Antibody Fv variants against bacterial ribosomal protein bL27

Target, large ribosomal subunit protein bL27: MAHKKAGGSGHNGRDSNPKYRGVKVADGQEVLPGGVIIRQCGTHFHPGEGTDIGRDYTIFAITQGVVKFQRVGKTGKRVVVLPKAN

Starting Fv: VH: EVQLVQSGAEVKKPGESLKISCKGSGYSFITKDIGWVRQMPGKGLEWMGDILPFTGISTYSEKFKVQVTISADKSISTAYLQWSSLKASDTAMYYCARFKQVRPGSSIHPMEYWGQGTLVTVSS VL: DIVMTQTPLSLSVTPGQPASISCRSSQSLVDSDGDTGLHWYLQKPGQSPQLLIYKASDRASGVPDRFSGSGSGTDFTLKISRVEAEDVGVYYCSQTLDVQITFGQGTKVEIK

In silico complex, binder last:
Amino acid sequence: MAHKKAGGSGHNGRDSNPKYRGVKVADGQEVLPGGVIIRQCGTHFHPGEGTDIGRDYTIFAITQGVVKFQRVGKTGKRVVVLPKAN
Amino acid sequence: EVQLVQSGAEVKKPGESLKISCKGSGYSFITKDIGWVRQMPGKGLEWMGDILPFTGISTYSEKFKVQVTISADKSISTAYLQWSSLKASDTAMYYCARFKQVRPGSSIHPMEYWGQGTLVTVSS
Amino acid sequence: DIVMTQTPLSLSVTPGQPASISCRSSQSLVDSDGDTGLHWYLQKPGQSPQLLIYKASDRASGVPDRFSGSGSGTDFTLKISRVEAEDVGVYYCSQTLDVQITFGQGTKVEIK
């Protein structure tokens, strides 16, 4: 998906555009600092505790821990890295 | 204090390869994007691309994406700009810069700290 | 690409007098959060660029309060209330709203 999608017109439906990057670490999986969690075009997922976001919207871990995807309100999504229990 | 220290000036011939470096210190190097900016003699500033060292993922200017490679070695806090085959038109000053993230989740990143520049001269 | 147009391209100022530089973008620089992706840089003679103003109006650390930025949407202004000798150099506006970063052509400020 484009990094910025203004207007929205003109996109083709079957486009498996390399701009769509996708989730790289599933909910409940462990990451190390620097681990890429989500590649995305725009901020579909927001960074939360234990994560940060790059200029290209990539969300990555800044701490070691377990990835958790959270809903924020009706349509918002956030990703965090929580300390591993024990 | 934040510092970006670039490799020294280069004098090259057309067709030669080159890799120049930008070493960051005084901050957590791997969590901030590092960009490269070209300034041709007597001309303005041109953004070439940037990299997030933590992930190794680069974003390129459409103008430069087939001309250069941007990389980083996070173990030594260093970003690189590389040509496989220099042209005389590559003669310029090259700056690296660290982006400022205004707030978490913002995509607005001014270039807050700049290296001292690396002069590259490509001539027969 | 978002085109950034600066006026004037050159400015000669008597010390102690105000100066004003205009920057216009080919499209709005306001993001979905209401922030403005417009920044100003100064490149003094023989030096690297330095960040002066970000988000149209916020001064970077250590920048004197005689520098102020204003504007919104597509029209932006950098003002120097009293130009000093150390303010000579080339001023650039730049946008980071788009991933493809662009700069204005630069405005050379000199003391006359």
């Amino acid at each position: 998906m484009a990094h910025k999608k203004a207007g929205g017109s003109g996109h083709n439906g079957r486009d498996s555009n390399p701009k769509y990057r996708g989730v790289k670490v599933a909910d409940g999986q462990e990451v190390l600092p620097g681990g890429v969690i989500i590649r995305q075009c725009g901020t579909h997922f927001h960074p939360g505790e234990g994560t940060d976001i790059g200029r290209d919207y990539t969300i990555f871990a800044i701490t070691q821990g377990v990835v958790k995807f959270q809903r924020v309100g009706k349509t918002g999504k956030r990703v965090v890295v929580l300390p591993k229990a024990n | 204090e934040v510092q970006l220290v670039q490799s020294g000036a280069e004098v090259k011939k057309p067709g030669e390869s080159l890799k120049i470096s930008c070493k960051g210190s005084g901050y957590s190097f791997i969590t901030k994007d590092i960009g490269w900016v070209r300034q041709m003699p007597g001309k303005g500033l041109e953004w070439m691309g940037d990299i997030l060292p933590f992930t190794g993922i680069s974003t390129y200017s459409e103008k430069f994406k087939v001309q250069v490679t941007i990389s980083a070695d996070k173990s030594i806090s260093t970003a690189y700009l590389q040509w496989s085959s220099l042209k005389a038109s590559d003669t310029a000053m090259y700056y690296c810069a660290r982006f400022k993230q205004v707030r978490p989740g913002s995509s607005i990143h001014p270039m807050e700290y700049w290296g001292q520049g690396t002069l590259v001269t490509v001539s027969s | 690409d978002i085109v950034m147009t600066q006026t004037p391209l050159s400015l000669s100022v008597t010390p102690g007098q105000p100066a004003s530089i205009s920057c216009r973008s080919s499209q709005s620089l306001v993001d979905s959060d209401g922030d403005t992706g417009l920044h100003w840089y100064l490149q003094k003679p023989g030096q690297s660029p330095q960040l002066l103003i970000y988000k149209a109006s916020d001064r970077a650390s250590g920048v004197p309060d005689r520098f102020s930025g204003s504007g919104s949407g597509t029209d932006f202004t950098l003002k120097i209330s009293r130009v000093e000798a150390e303010d000579v150099g080339v001023y650039y506006c730049s946008q980071t709203l788009d991933v493809q970063i662009t700069f204005g052509q630069g405005t050379k400020v000199e003391i006359k």

Residues are numbered sequentially along each chain, and binder residues are marked VH or VL. All structures and binding outcomes here are computed predictions, with no experiment behind them.

The site has a polar loop around target Arg55, Asp56 and Tyr57, beside a nonpolar patch formed by target Pro33, Gly34, Val36 and Phe60. In the starting model, target Arg55 forms a salt bridge with VH Asp50 and lies against VH Phe99, VH His109 and VL Ile101. It also shares hydrogen bonds with VH Asp33 and the backbone of VL Val99. VH Leu52, Phe54 and Thr55, all in CDR-H2, cover the nonpolar patch. Each variant is made from the best design so far, called the working design, and compared with it.

1. For the VH D50T variant, the predicted affinity declines. VH Asp50 rests against target Arg55 and pairs with its charge, whereas the threonine variant cannot be placed reliably on the target. Threonine is neutral, so the missing salt bridge is the likely cause. Aspartate stays.

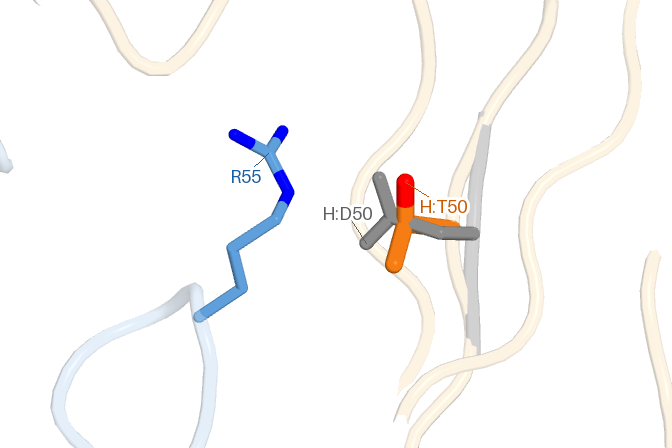
VH D50T laid onto the earlier design's pose, with the old side chain in gray, the new one in orange and target Arg55 in blue. In every panel, a dashed line is a polar contact in that particular model; some don't hold up in repeat predictions, and the text doesn't count them.

2. After VH F54I, the binder is expected to gain affinity over the working design. The phenylalanine spans target Pro33, Gly34, Phe60 and Ile62, while isoleucine keeps only Gly34 and Phe60. The contacts alone do not explain the gain, although a smaller hydrophobic group may sit more comfortably on this patch. The change is carried forward.

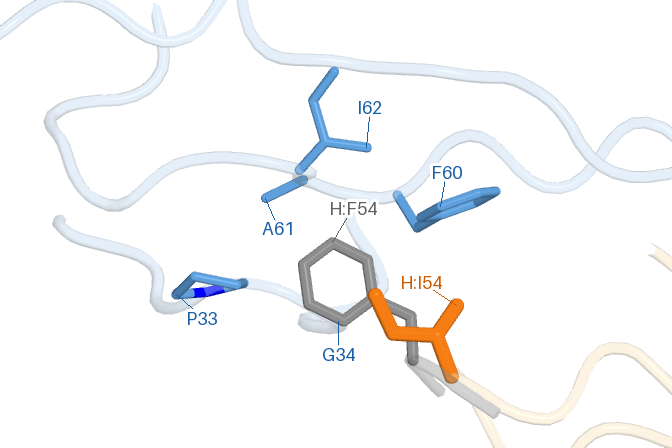
VH F54I with target Pro33, Gly34, Phe60, Ala61 and Ile62.

3. For this binder, VH H109R is predicted to hinder binding. The CDR-H3 histidine lies against target Arg55, but arginine finds no lasting partner, and the Fv shifts. VH Ile30 and Thr31 move onto the nonpolar patch, while VH Thr55 leaves it and VH Asp50 loses its packing with target Arg55. A second positive charge near that arginine is plausibly unwelcome. Histidine stays.

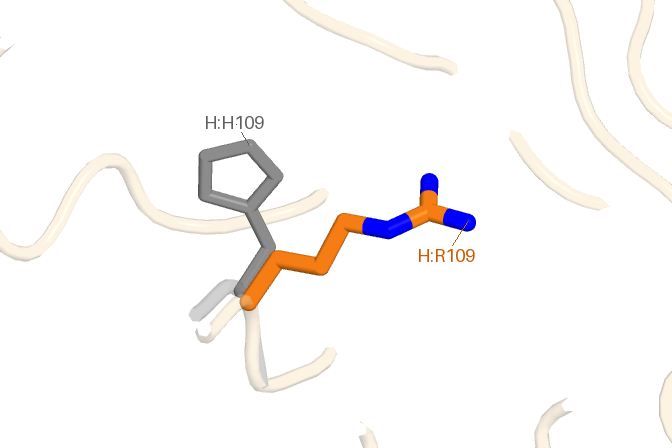
VH H109R, with the old binder laid onto the new pose and no target residue near enough to draw.

4. The modelled outcome of VH G105Y is a less stable complex. This CDR-H3 glycine only grazes target Pro47, Asp52 and Ile53. Tyrosine reaches target His46, and the binding position shifts. Target Asp52 gains a salt bridge with VH Arg103 but loses its hydrogen bond with VH Gln101, and VH Thr31 replaces VH Thr55 on target Phe60. Making room for the ring seems to cost more than the new contacts return, and the change is dropped.

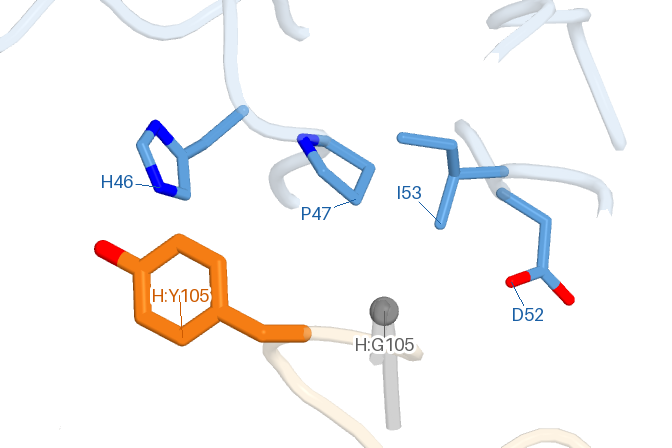
VH G105Y with target His46, Pro47, Asp52 and Ile53.

5. Applied to this binder, VH D50W is predicted to be detrimental to binding. Tryptophan still touches target Arg55 but cannot form the salt bridge. A new backbone hydrogen bond from VL Asp98 to that arginine and a contact between VH Ile54 and target Pro33 do not compensate. Together with D50T, this suggests that the position needs its negative charge, so aspartate stays.

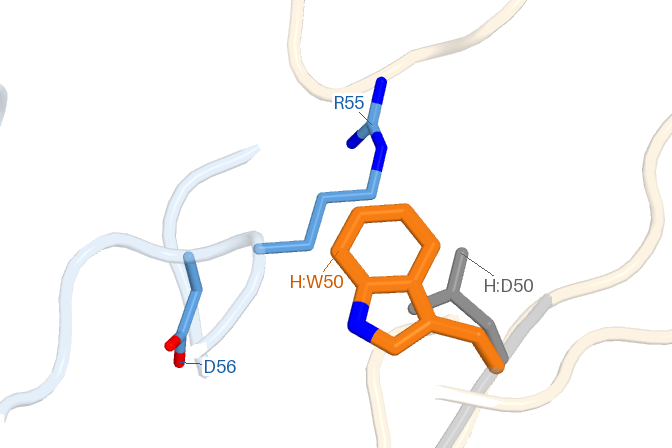
VH D50W with target Arg55 and Asp56, the old binder laid onto the new pose.

6. Consider VL L97I, which leaves predicted binding about the same. The CDR-L3 leucine hydrogen-bonds to target Tyr57 through its backbone, while isoleucine only brushes that residue. The bond apparently contributes little. The working design keeps leucine.

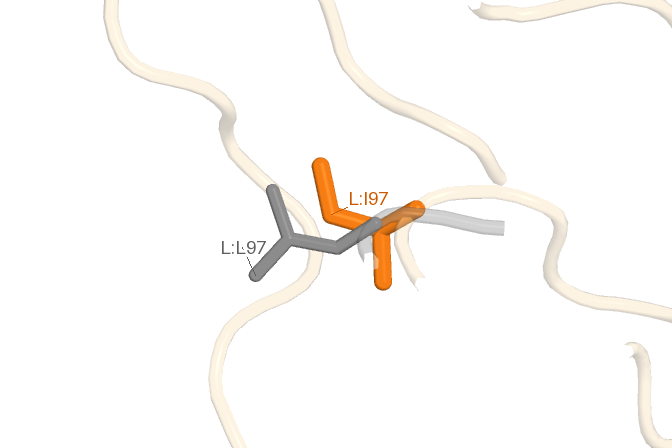
VL L97I, with no target residue near enough to draw.

7. For the VH T59E variant, the computed affinity holds steady. The CDR-H2 threonine hardly reaches target Asp56. The longer glutamate makes real contact but brings two negative charges together, and these effects may cancel. Threonine stays.

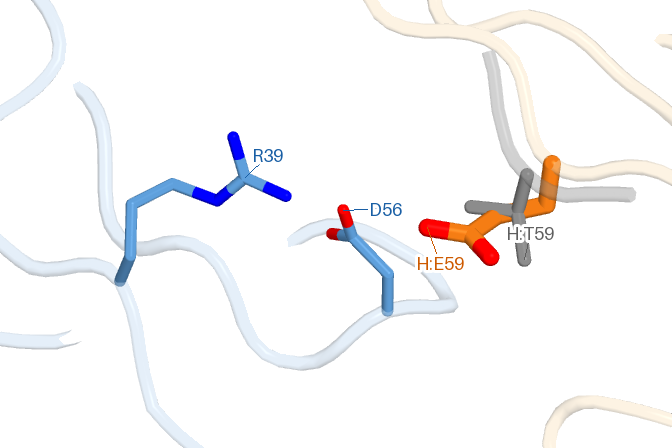
VH T59E with target Arg39 and Asp56.

8. After VH G105E, the binder is expected to lose affinity relative to the working design. Glutamate settles against target Pro47, where glycine only skims Pro47, Asp52 and Ile53. Nearby target Asp52 could repel it, but since tyrosine also loses, the simpler inference is that this loop benefits from glycine's small size or flexibility. Glycine stays.

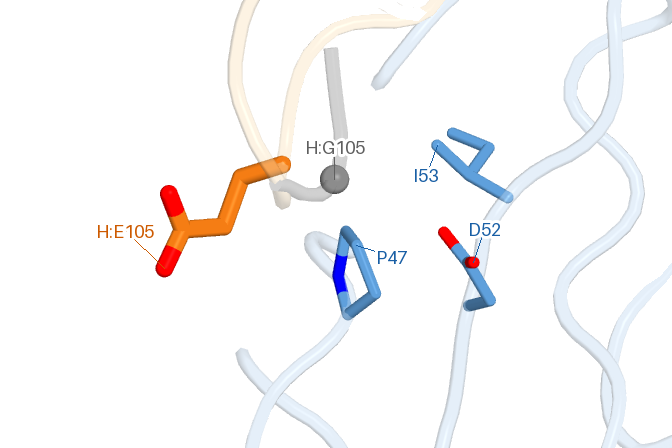
VH G105E with target Pro47, Asp52 and Ile53.

9. For this binder, VH L52N hinders modelled binding. Leucine lies against target Phe60, whereas asparagine contacts target Asp56 and hydrogen-bonds to it. VH Ile57 also loses target Arg39, and VH Ser107 loses target Tyr57. The polar bond appears to be a poor exchange for hydrophobic cover of the ring, and leucine stays.

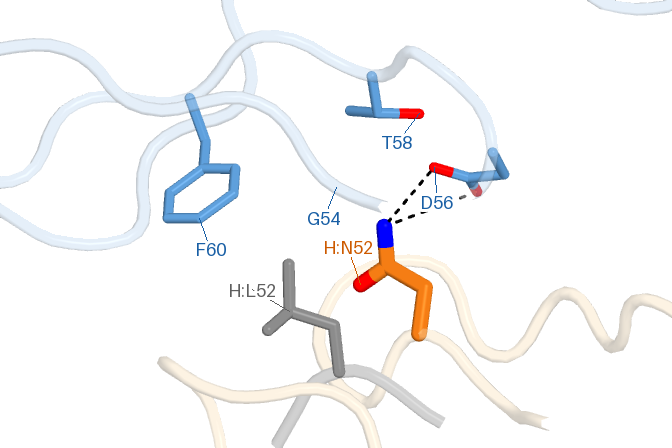
VH L52N with target Gly54, Asp56, Thr58 and Phe60.

10. The predicted outcome of VH D33E is a more stable complex. In the working design, this CDR-H1 aspartate touches target Arg55 without the hydrogen bond seen at the start. Glutamate keeps the contact and bonds to the arginine's backbone, probably helped by its extra methylene. VH Ile54 also picks up target Pro33, while VH Asp50 gives up its packing against target Arg55. The change joins F54I in the working design.

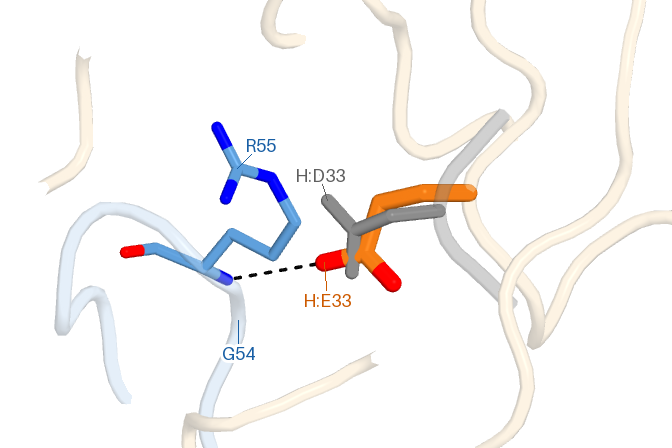
VH D33E with target Gly54 and Arg55.

11. Applied to this binder, VH F99D is predicted to weaken binding. The CDR-H3 phenylalanine flanks target Arg55, but aspartate makes no consistent contact despite its complementary charge. The ring probably offers a broad surface that a short carboxylate cannot replace. Phenylalanine stays.

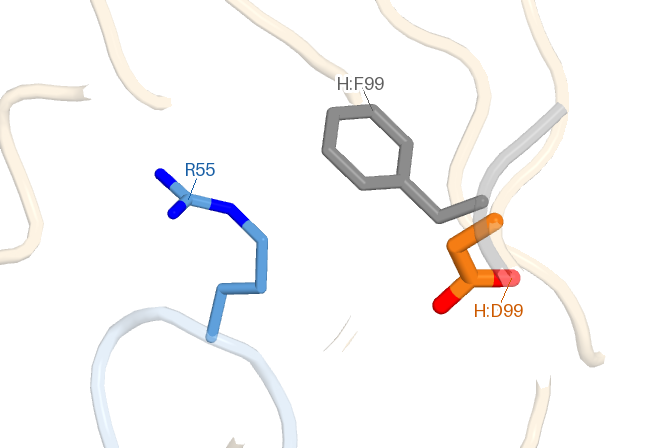
VH F99D with target Arg55.

12. Consider VH T55D, which greatly hurts predicted binding. Threonine nestles against target Val36 and Phe60, and with aspartate the model finds no dependable binding position. The charged group is probably a poor fit for this nonpolar spot. The change is dropped.

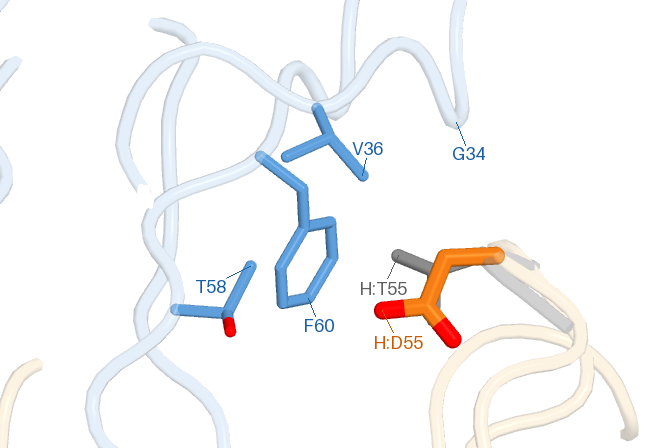
VH T55D laid onto the earlier design's pose, with target Gly34, Val36, Thr58 and Phe60.

13. For the VH T55F variant, the predicted affinity declines sharply. Threonine's contacts with target Val36 and Phe60 again give way to an uncertain placement. Hydrophobicity alone is evidently not enough, and the two variants suggest a close fit to threonine's small, branched shape. Threonine stays.

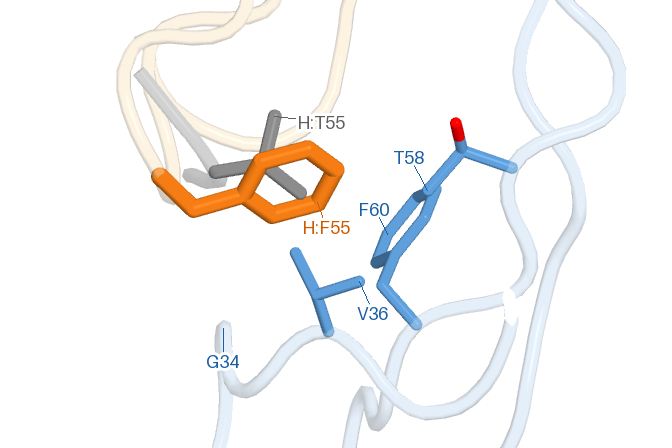
VH T55F with target Gly34, Val36, Thr58 and Phe60.

14. After VH H109W, the expected affinity is about level with the working design. Tryptophan keeps histidine's contact with target Arg55 and adds Gly54. VH Gln101 switches its hydrogen bond from target Asp52 to the Ile53 backbone, the VH Gly105 backbone bonds to target Thr43, and VH Ser107 loses target Tyr57. Gains and losses seem to balance, so a larger ring is tolerated where arginine is not. Histidine stays.

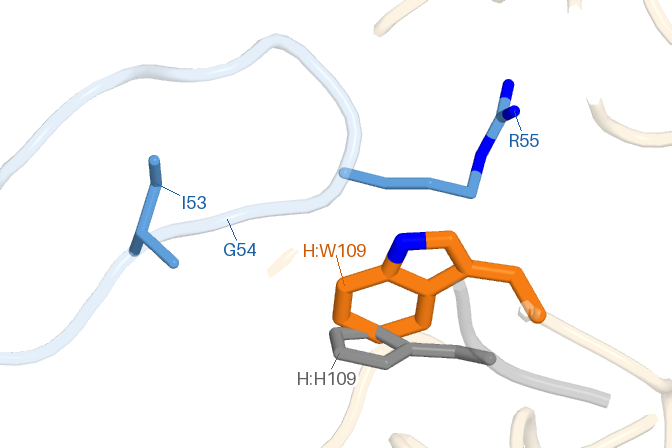
VH H109W with target Ile53, Gly54 and Arg55.

15. For this binder, VH S107A is predicted to help binding. The CDR-H3 serine touches target Tyr57, and alanine touches both Tyr57 and Ile53, although VH Ile57 loses target Arg39. Removing the hydroxyl plausibly suits these largely nonpolar neighbors. The change is carried forward.

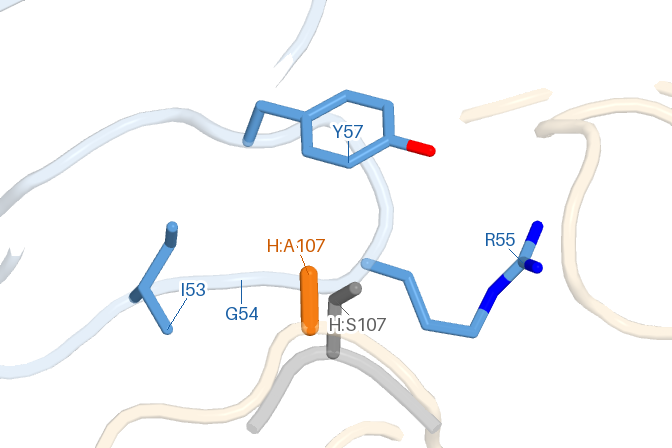
VH S107A with target Ile53, Gly54, Arg55 and Tyr57.

16. The computed outcome of VL L97Y is a complex of about the same stability. Both leucine and tyrosine hydrogen-bond to target Tyr57 through the backbone. Taken with L97I, this suggests that the side chain matters little here, and leucine stays.

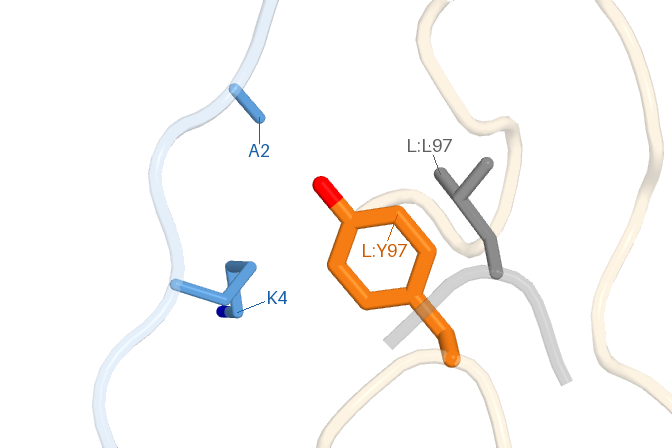
VL L97Y with target Ala2 and Lys4.

The best design overall is VH D33E/F54I/S107A, with VL unchanged: VH: EVQLVQSGAEVKKPGESLKISCKGSGYSFITKEIGWVRQMPGKGLEWMGDILPITGISTYSEKFKVQVTISADKSISTAYLQWSSLKASDTAMYYCARFKQVRPGSAIHPMEYWGQGTLVTVSS VL: DIVMTQTPLSLSVTPGQPASISCRSSQSLVDSDGDTGLHWYLQKPGQSPQLLIYKASDRASGVPDRFSGSGSGTDFTLKISRVEAEDVGVYYCSQTLDVQITFGQGTKVEIK

Its predicted binding is far better than that of the starting Fv, and its interface is modelled with moderate confidence.

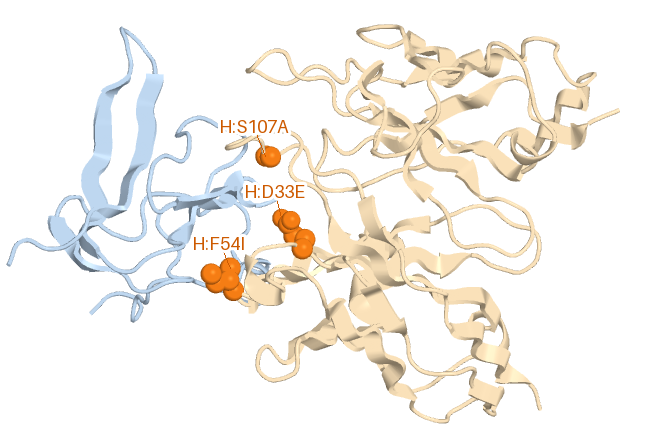
The final complex, with the target in pale blue, the binder in pale orange and the VH D33E/F54I/S107A side chains as orange spheres.

The predictions favor a binder that surrounds target Arg55 with both acids and rings. VH Asp50 supplies the salt bridge, VH Glu33 reaches the arginine's backbone, and VH Phe99 and a histidine or tryptophan at VH 109 lie alongside, supported by VL Val99 and Ile101. On the patch around target Phe60, they favor leucine at VH 52, isoleucine over phenylalanine at VH 54, and especially threonine at VH 55. Small residues suit the middle of CDR-H3, with glycine at VH 105 and alanine at VH 107 against target Ile53 and Tyr57.

The predictions disfavor charge or bulk at VH 55 most strongly. They also argue against removing the acid at VH 50, trading the rings beside target Arg55 for charged side chains, making VH 52 polar and enlarging VH 105. The changes tried at VH 59 and VL 97 make little predicted difference.